The target was the carrier domain-containing protein from Cystobacterineae, possibly a single domain of it.

Target sequence: MITMGTQAEKAGAANEVVDKLRQVVLEVLKLDISPRELSGDTNLYELGLESLNVVVLLTSIEKAFDIVIDVEDLSADLFSRWDDLAAFVESKVNGR

Starting minibinder sequence: NNNSEEEEEAENRAFILALVAAKTGGGPYLELAERLRSAFKELGLGELFDSLAENVDSISEEEREAVAFLMRKVMKWIKKKQ

Predicted structure:
């Protein structure tokens, strides 16, 4: 059995989902900022997320990650804190 | 499968026309509009529905497809609650 045991490899695997999510968000919101600005408590509404582009963002996330987002899981708070959105997407990707 | 694609396109058109009906307050899609609006409000997404209706004439082709996909999810949710 191959051991996948380095901290760098674990951080790298977790960062793949977050890095991909960053690219999706930057593309949908048409942001010209460093991907690393999307971190921690970053509030997407302060970066231009609004009612119409949030619908596009949800669809883009589903397509990019090949996941299903149930409408009962949505709330406005999901997009007010980057870490919450990232954890949500990671959960869906890991749970299929 | 041509019939399934025709049904999906007809459903997509119905969702857009429901938003038009919600904005104008009338027309043959008003009942669908009221069902969708009620469901969005129950989900806590009523402001999202109202914003989509207000901006229906400005929704791009990409946004229309995304809106229809969301409406389909909401319609599934409605059926699950029955």
């Amino acid at each position: 059995m191959i051991t996948m045991g380095t901290q760098a490899e674990k951080a790298g695997a977790a960062n793949e989902v977050v890095d991909k999510l960053r690219q999706v968000v930057l593309e949908v919101l048409k942001l010209d900022i460093s991907p690393r600005e999307l971190s921690g408590d970053t509030n997407l509404y302060e970066l231009g997320l609004e009612s119409l582009n949030v619908v596009v963002l949800l669809t883009s996330i589903e397509k990019a990650f090949d996941i299903v987002i149930d409408v009962e899981d949505l709330s406005a708070d999901l997009f007010s804190r980057w870490d919450d959105l990232a954890a949500f997407v990671e959960s869906k990707v890991n749970g299929r | 499968n041509n019939n399934s694609e025709e049904e999906e396109e007809a459903e997509n058109r119905a969702f857009i026309l429901a938003l038009v009906a919600a904005k104008t307050g009338g027309g043959p899609y008003l009942e669908l509009a009221e069902r969708l609006r009620s469901a969005f409000k129950e989900l806590g997404l009523g402001e999202l529905f109202d914003s989509l209706a207000e901006n229906v004439d400005s929704i791009s082709e990409e946004e229309r497809e995304a809106v229809a996909f969301l409406m389909r999810k909401v319609m599934k949710w409605i059926k699950k609650k029955q």

Every structure and outcome here was inferred from computational prediction, and none was measured.

The first candidate made the binder changes p.Ser51Glu and p.Glu63Tyr, and the starting design, serving as the template, was predicted to be the better binder of the two. In helix 3, Glu51 rested against target Ser51, which the original serine had only grazed. In helix 4, Tyr63 met target Leu52 and Val56, as the glutamate had. These contacts did not explain the decline.

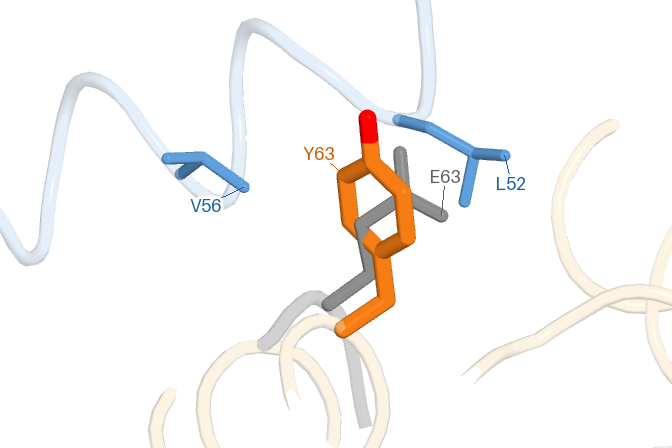
Close-up of p.Glu63Tyr, with the old side chain in gray, the new one in orange, and target Leu52 and Val56 in blue. Here and below, any dashes link polar atoms that lie close in one sampled model; a bond that most other predictions lack is treated as absent in the text.

The short version for p.Leu43Ser with p.Glu47Asn: weaker predicted binding. Leu43, in binder helix 2, had lain against target Val71 and Glu72, whereas serine only brushed target Val71 and Ser75. Binder position 47 made no lasting contact in either form, so the lost hydrophobic packing at 43 was the likelier cause.

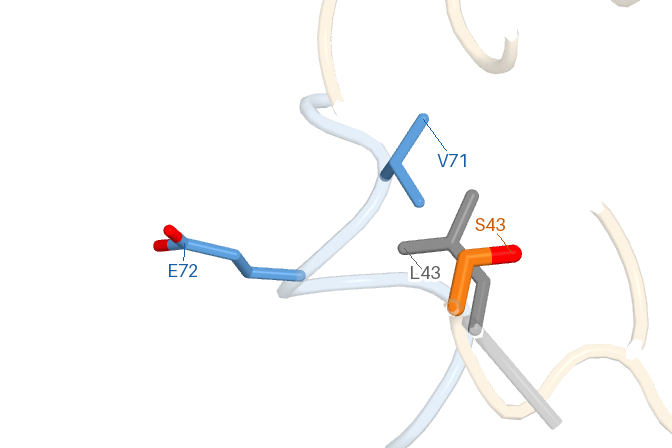
The change p.Leu43Ser beside target Val71 and Glu72.

For p.Leu43Glu with p.Leu45Trp, the computed binding outlook was strongly negative. The two binder leucines had covered target Val71, Glu72 and Leu74, and the candidate could not be placed reliably on the target. An acid near target Glu72 may have been repelled, or the tryptophan may have been too bulky.

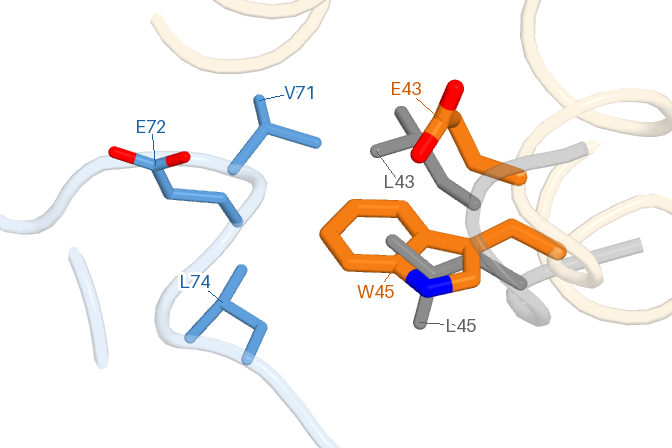
The changes p.Leu45Trp and p.Leu43Glu, with target Val71, Glu72 and Leu74.

Between the template and a candidate carrying p.Ser51Arg and p.Lys73Leu, the template was by far the better predicted binder. Lys73, in binder helix 4, had formed a salt bridge with target Glu62, hydrogen-bonded to the backbone of target Ile69 and leaned on target Val71. Leucine could supply neither polar interaction. However, no dependable pose emerged, and the arginine may have shared the blame.

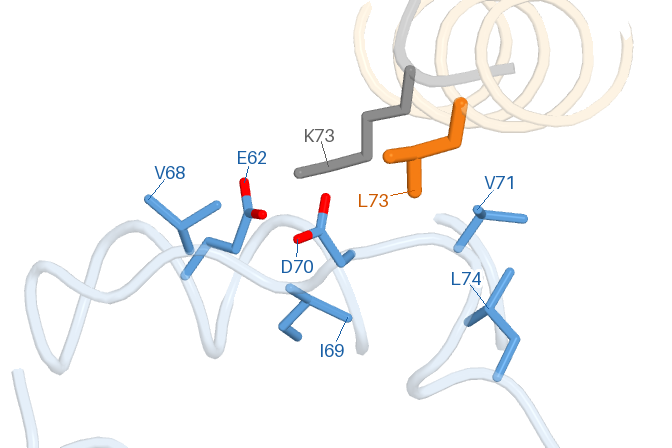
The change p.Lys73Leu among target Glu62, Ile69, Val71 and their neighbors.

In brief, p.Leu45Ala with p.Glu62Lys was expected to bind much worse. Binder Leu45, in helix 3, had reached target Leu74, but the short alanine held no stable contact. The binder's own position 62 had no consistent partner before or after, which pointed toward the missing leucine, although an effect of the charge reversal remained possible.

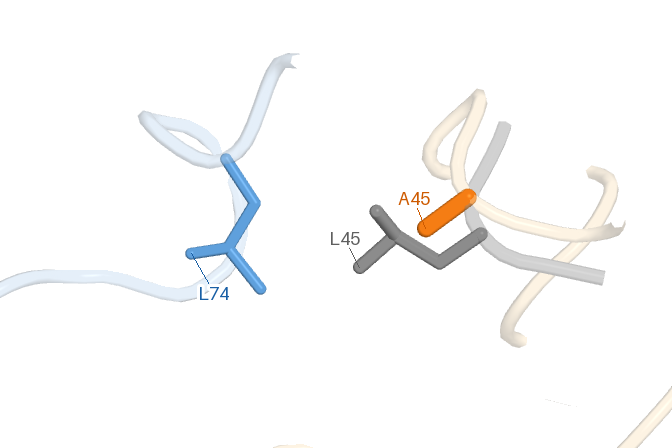
The change p.Leu45Ala, shown with target Leu74.

With p.Phe69His and p.Lys80Arg, both in binder helix 4, the predicted outlook for binding was positive. Phe69 had simply rested against target Glu62, while histidine made a hydrogen bond to it, and a polar ring plausibly suited that carboxylate better. Arg80 preserved the lysine's salt bridge to target Glu72. Neither change could be credited alone, and both were carried forward in the new template.

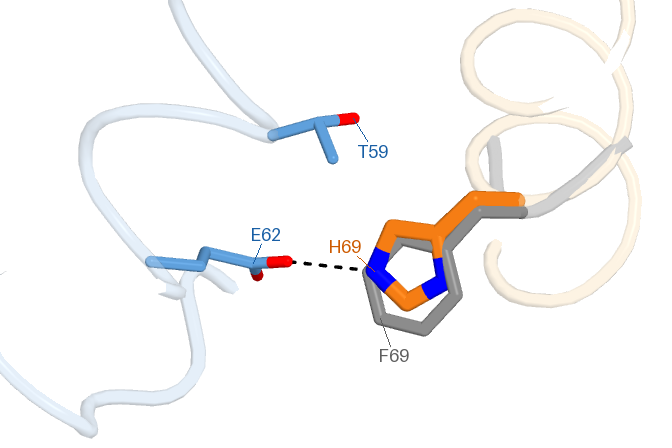
The change p.Phe69His beside target Thr59 and Glu62.

Next came p.Leu52Arg with p.Ala66Arg, and of this candidate and the updated template, the template was predicted to bind far better. Binder Leu52 had nestled against target Leu52 and Val55, and binder Ala66 against target Val55 and Val56. Two long, charged side chains probably fitted this hydrophobic patch poorly, though the candidate's placement was too uncertain to show new contacts.

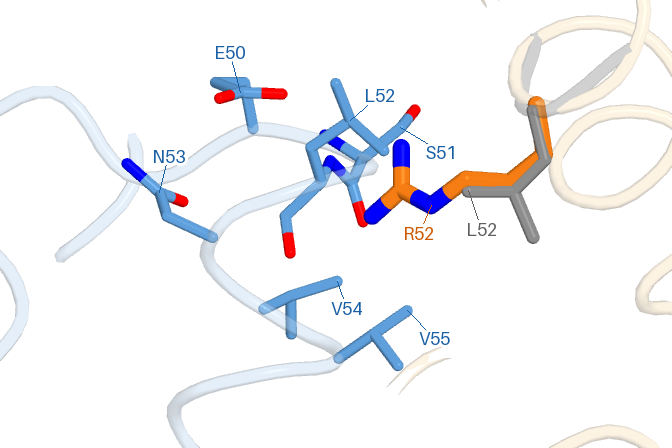
The change p.Leu52Arg, overlaid on the earlier design's pose, with target residues Glu50 through Val55.

The verdict on p.Leu43Phe with p.Ile59Trp was much weaker modelled binding. Phe43 kept target Val71 but lost Glu72, and Trp59, in a binder loop, still met target Leu52. Elsewhere, binder Val67 gained target Val55, while binder Leu45 and Lys73 lost their packing with target Leu74 and Val71, respectively. The larger rings may have shifted how the binder sat.

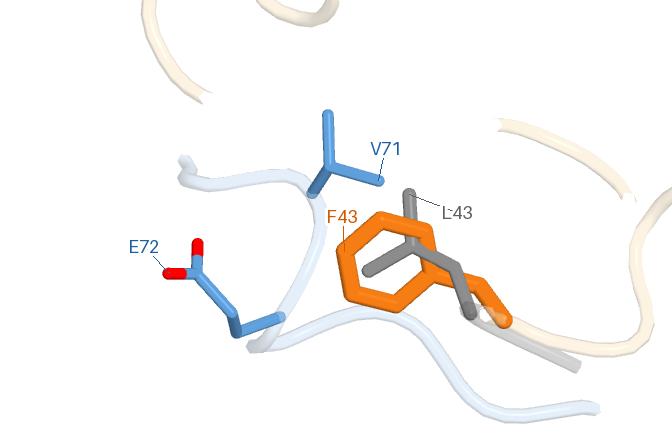
The change p.Leu43Phe near target Val71 and Glu72.

The computed binding prospects for p.Ser51His with p.Trp77His were sharply negative. His51 retained the hydrogen bond that the template's serine made to target Ser51 and added packing there. His77, in helix 4, touched target Val71 and Glu72, as tryptophan had. The contacts offered no clear explanation, although the smaller, more polar ring may have covered the valine less well.

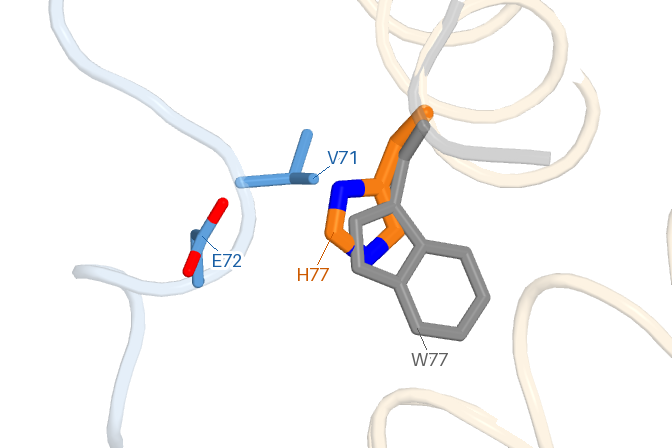
The change p.Trp77His beside target Val71 and Glu72.

When p.Leu43Glu with p.Glu62Leu was set against the template, the better predicted binder was the template. Glu43 stayed on target Val71 but left target Glu72, which also lost its salt bridge with binder Arg80. Binder position 62 gave up only a faint touch on target Val56. Repulsion between the new acid and target Glu72 was a reasonable reading.

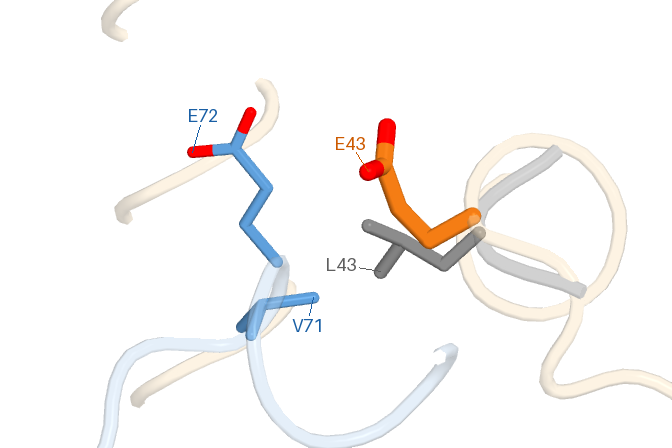
The change p.Leu43Glu, with target Val71 and Glu72.

Put briefly, p.Ala66Ile with p.Val74Leu meant far poorer expected binding. Both lay in binder helix 4 and kept their partners: position 66 sat against target Val55 and Val56, and position 74 skimmed target Val71. The unchanged contacts left the result unexplained, though a branched side chain may have crowded a space suited to alanine.

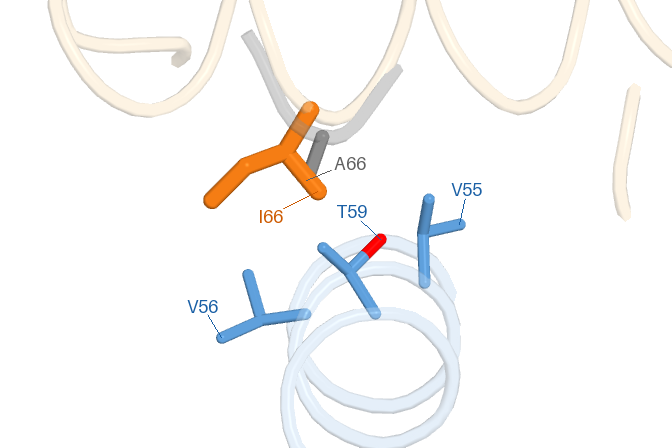
The change p.Ala66Ile facing target Val55, Val56 and Thr59.

For p.Leu43Asn with p.Lys73Asn, the modelled binding outlook was negative. Asn43 held target Val71 but not Glu72. Asn73 hydrogen-bonded to target Glu62, without the lysine's salt bridge, backbone bond or packing. Binder Arg80 switched from target Glu72 to Asp70, binder Trp77 gained a hydrogen bond to target Glu72, and binder Val74 settled against target Val71. These new interactions apparently did not repay the losses.

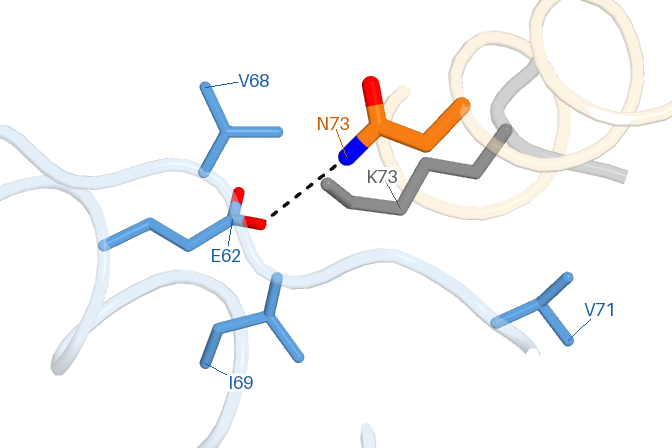
The change p.Lys73Asn among target Glu62, Val68, Ile69 and Val71.

Of the template and a candidate with p.Asn55Val and p.Glu63Lys, neither was the clearly better predicted binder. Binder position 55 remained without a regular partner. Lys63 kept target Leu52 and added Val56, and binder Ala66 gained target Thr59. Position 63 may have packed through the carbon stem that glutamate and lysine share. The extra contacts brought no evident benefit, and the template stayed.

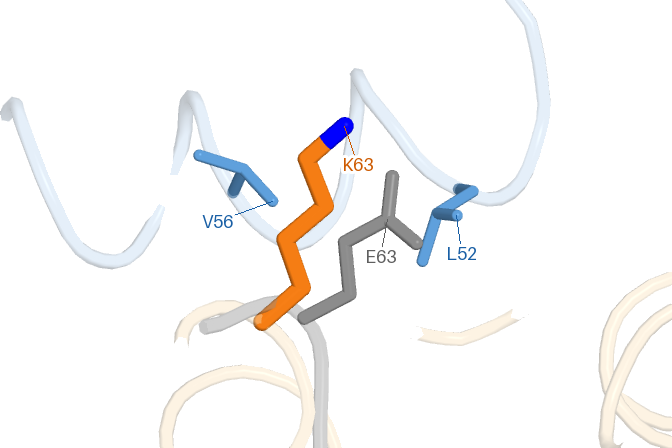
The change p.Glu63Lys beside target Leu52 and Val56.

The summary for p.Leu43Ile with p.Leu48Phe was much worse predicted binding. Ile43 retained target Val71 but lost Glu72. Phe48, in helix 3, spread from target Ser51 onto Val54 and Val55 as well. Both positions stayed hydrophobic, so side-chain shape at one or both seemed to matter more than wider coverage.

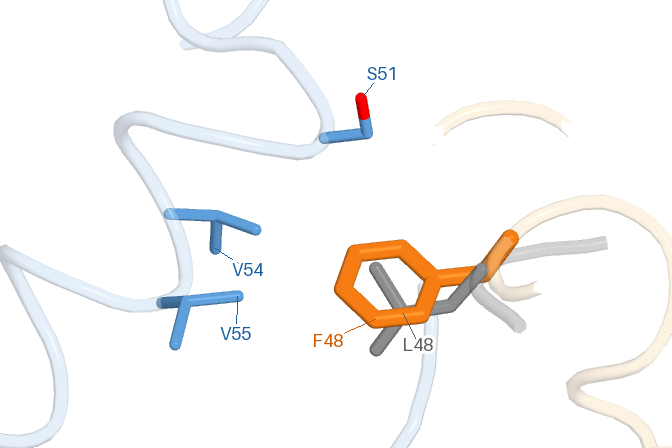
The change p.Leu48Phe near target Ser51, Val54 and Val55.

Pairing p.Leu43Ile with p.Lys73Glu gave a strongly negative outlook for computed binding. Ile43 again held only target Val71. Glu73 lost the links to target Glu62 and Ile69 and scarcely reached target Val71, which binder Val74 now lay against. Putting an acid where a lysine had paired with a glutamate was probably costly, though the isoleucine could also have contributed.

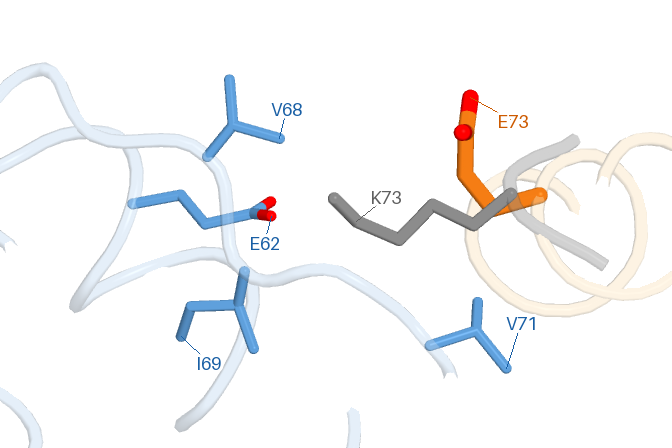
The change p.Lys73Glu, with target Glu62, Val68, Ile69 and Val71.

Between the template and a candidate with p.Ile59Met and p.Val67Ala, the better predicted binder was the candidate. Met59 kept the loop's contact with target Leu52, while Ala67 grazed only target Val55, where valine had also brushed target Leu52. Binder Asn55 and Glu62 gained target Leu52 and Val56, respectively, as binder Leu52 left target Leu52 and binder Leu70 left target Val55. A flexible methionine and a smaller residue at 67 may together have let this region settle better. Both changes were kept.

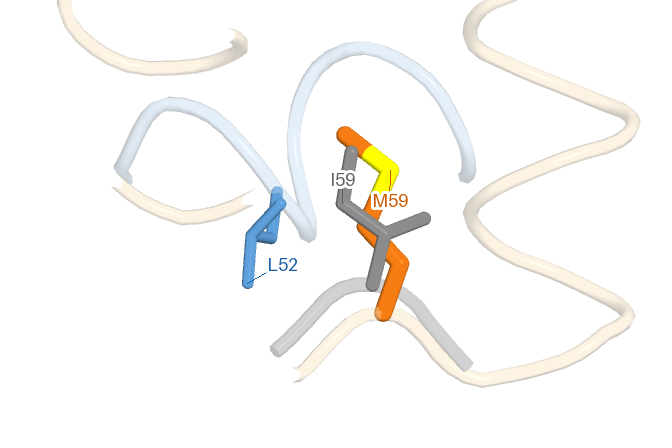
The change p.Ile59Met beside target Leu52.

That candidate was the best design overall, combining p.Ile59Met, p.Val67Ala, p.Phe69His and p.Lys80Arg. Its interface was modelled with confidence, and it was predicted to bind far better than the starting design.

Final sequence: NNNSEEEEEAENRAFILALVAAKTGGGPYLELAERLRSAFKELGLGELFDSLAENVDSMSEEEREAAAHLMRKVMKWIKRKQ

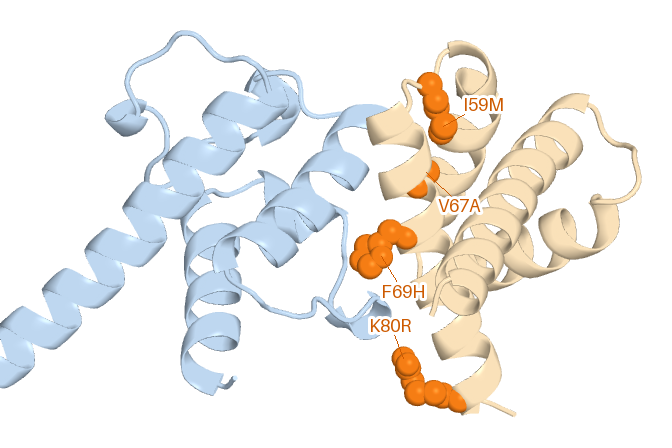
The whole final complex, with the target in pale blue, the binder in pale orange and the side chains that differ from the start as orange spheres.

The predictions favored a binder that matched the target's hydrophobic patches in shape and met its acids with bases or hydrogen-bond donors. Around target Val71 and Leu74, that meant binder Leu43, Leu45 and Trp77. Along target Ser51, Leu52, Val55 and Val56, it meant binder Leu48 and Leu52, a hydrogen-bonding Ser51, a small Ala66, and flexible Met59 paired with Ala67. Target Glu62 was best served by binder His69 and Lys73, the lysine also reaching the backbone of target Ile69, and target Glu72 by a base at binder position 80.

The predictions disfavored every candidate that replaced binder Leu43, Leu45, Ser51 or Lys73. They also went against arginines facing the hydrophobic patch, extra bulk at binder positions 48 and 66, and a smaller ring at 77. Since changes always came in pairs, these preferences for single positions remained inferences. Added contacts were not enough in themselves: the favored designs kept binder Leu43, Leu45 and both salt bridges in place.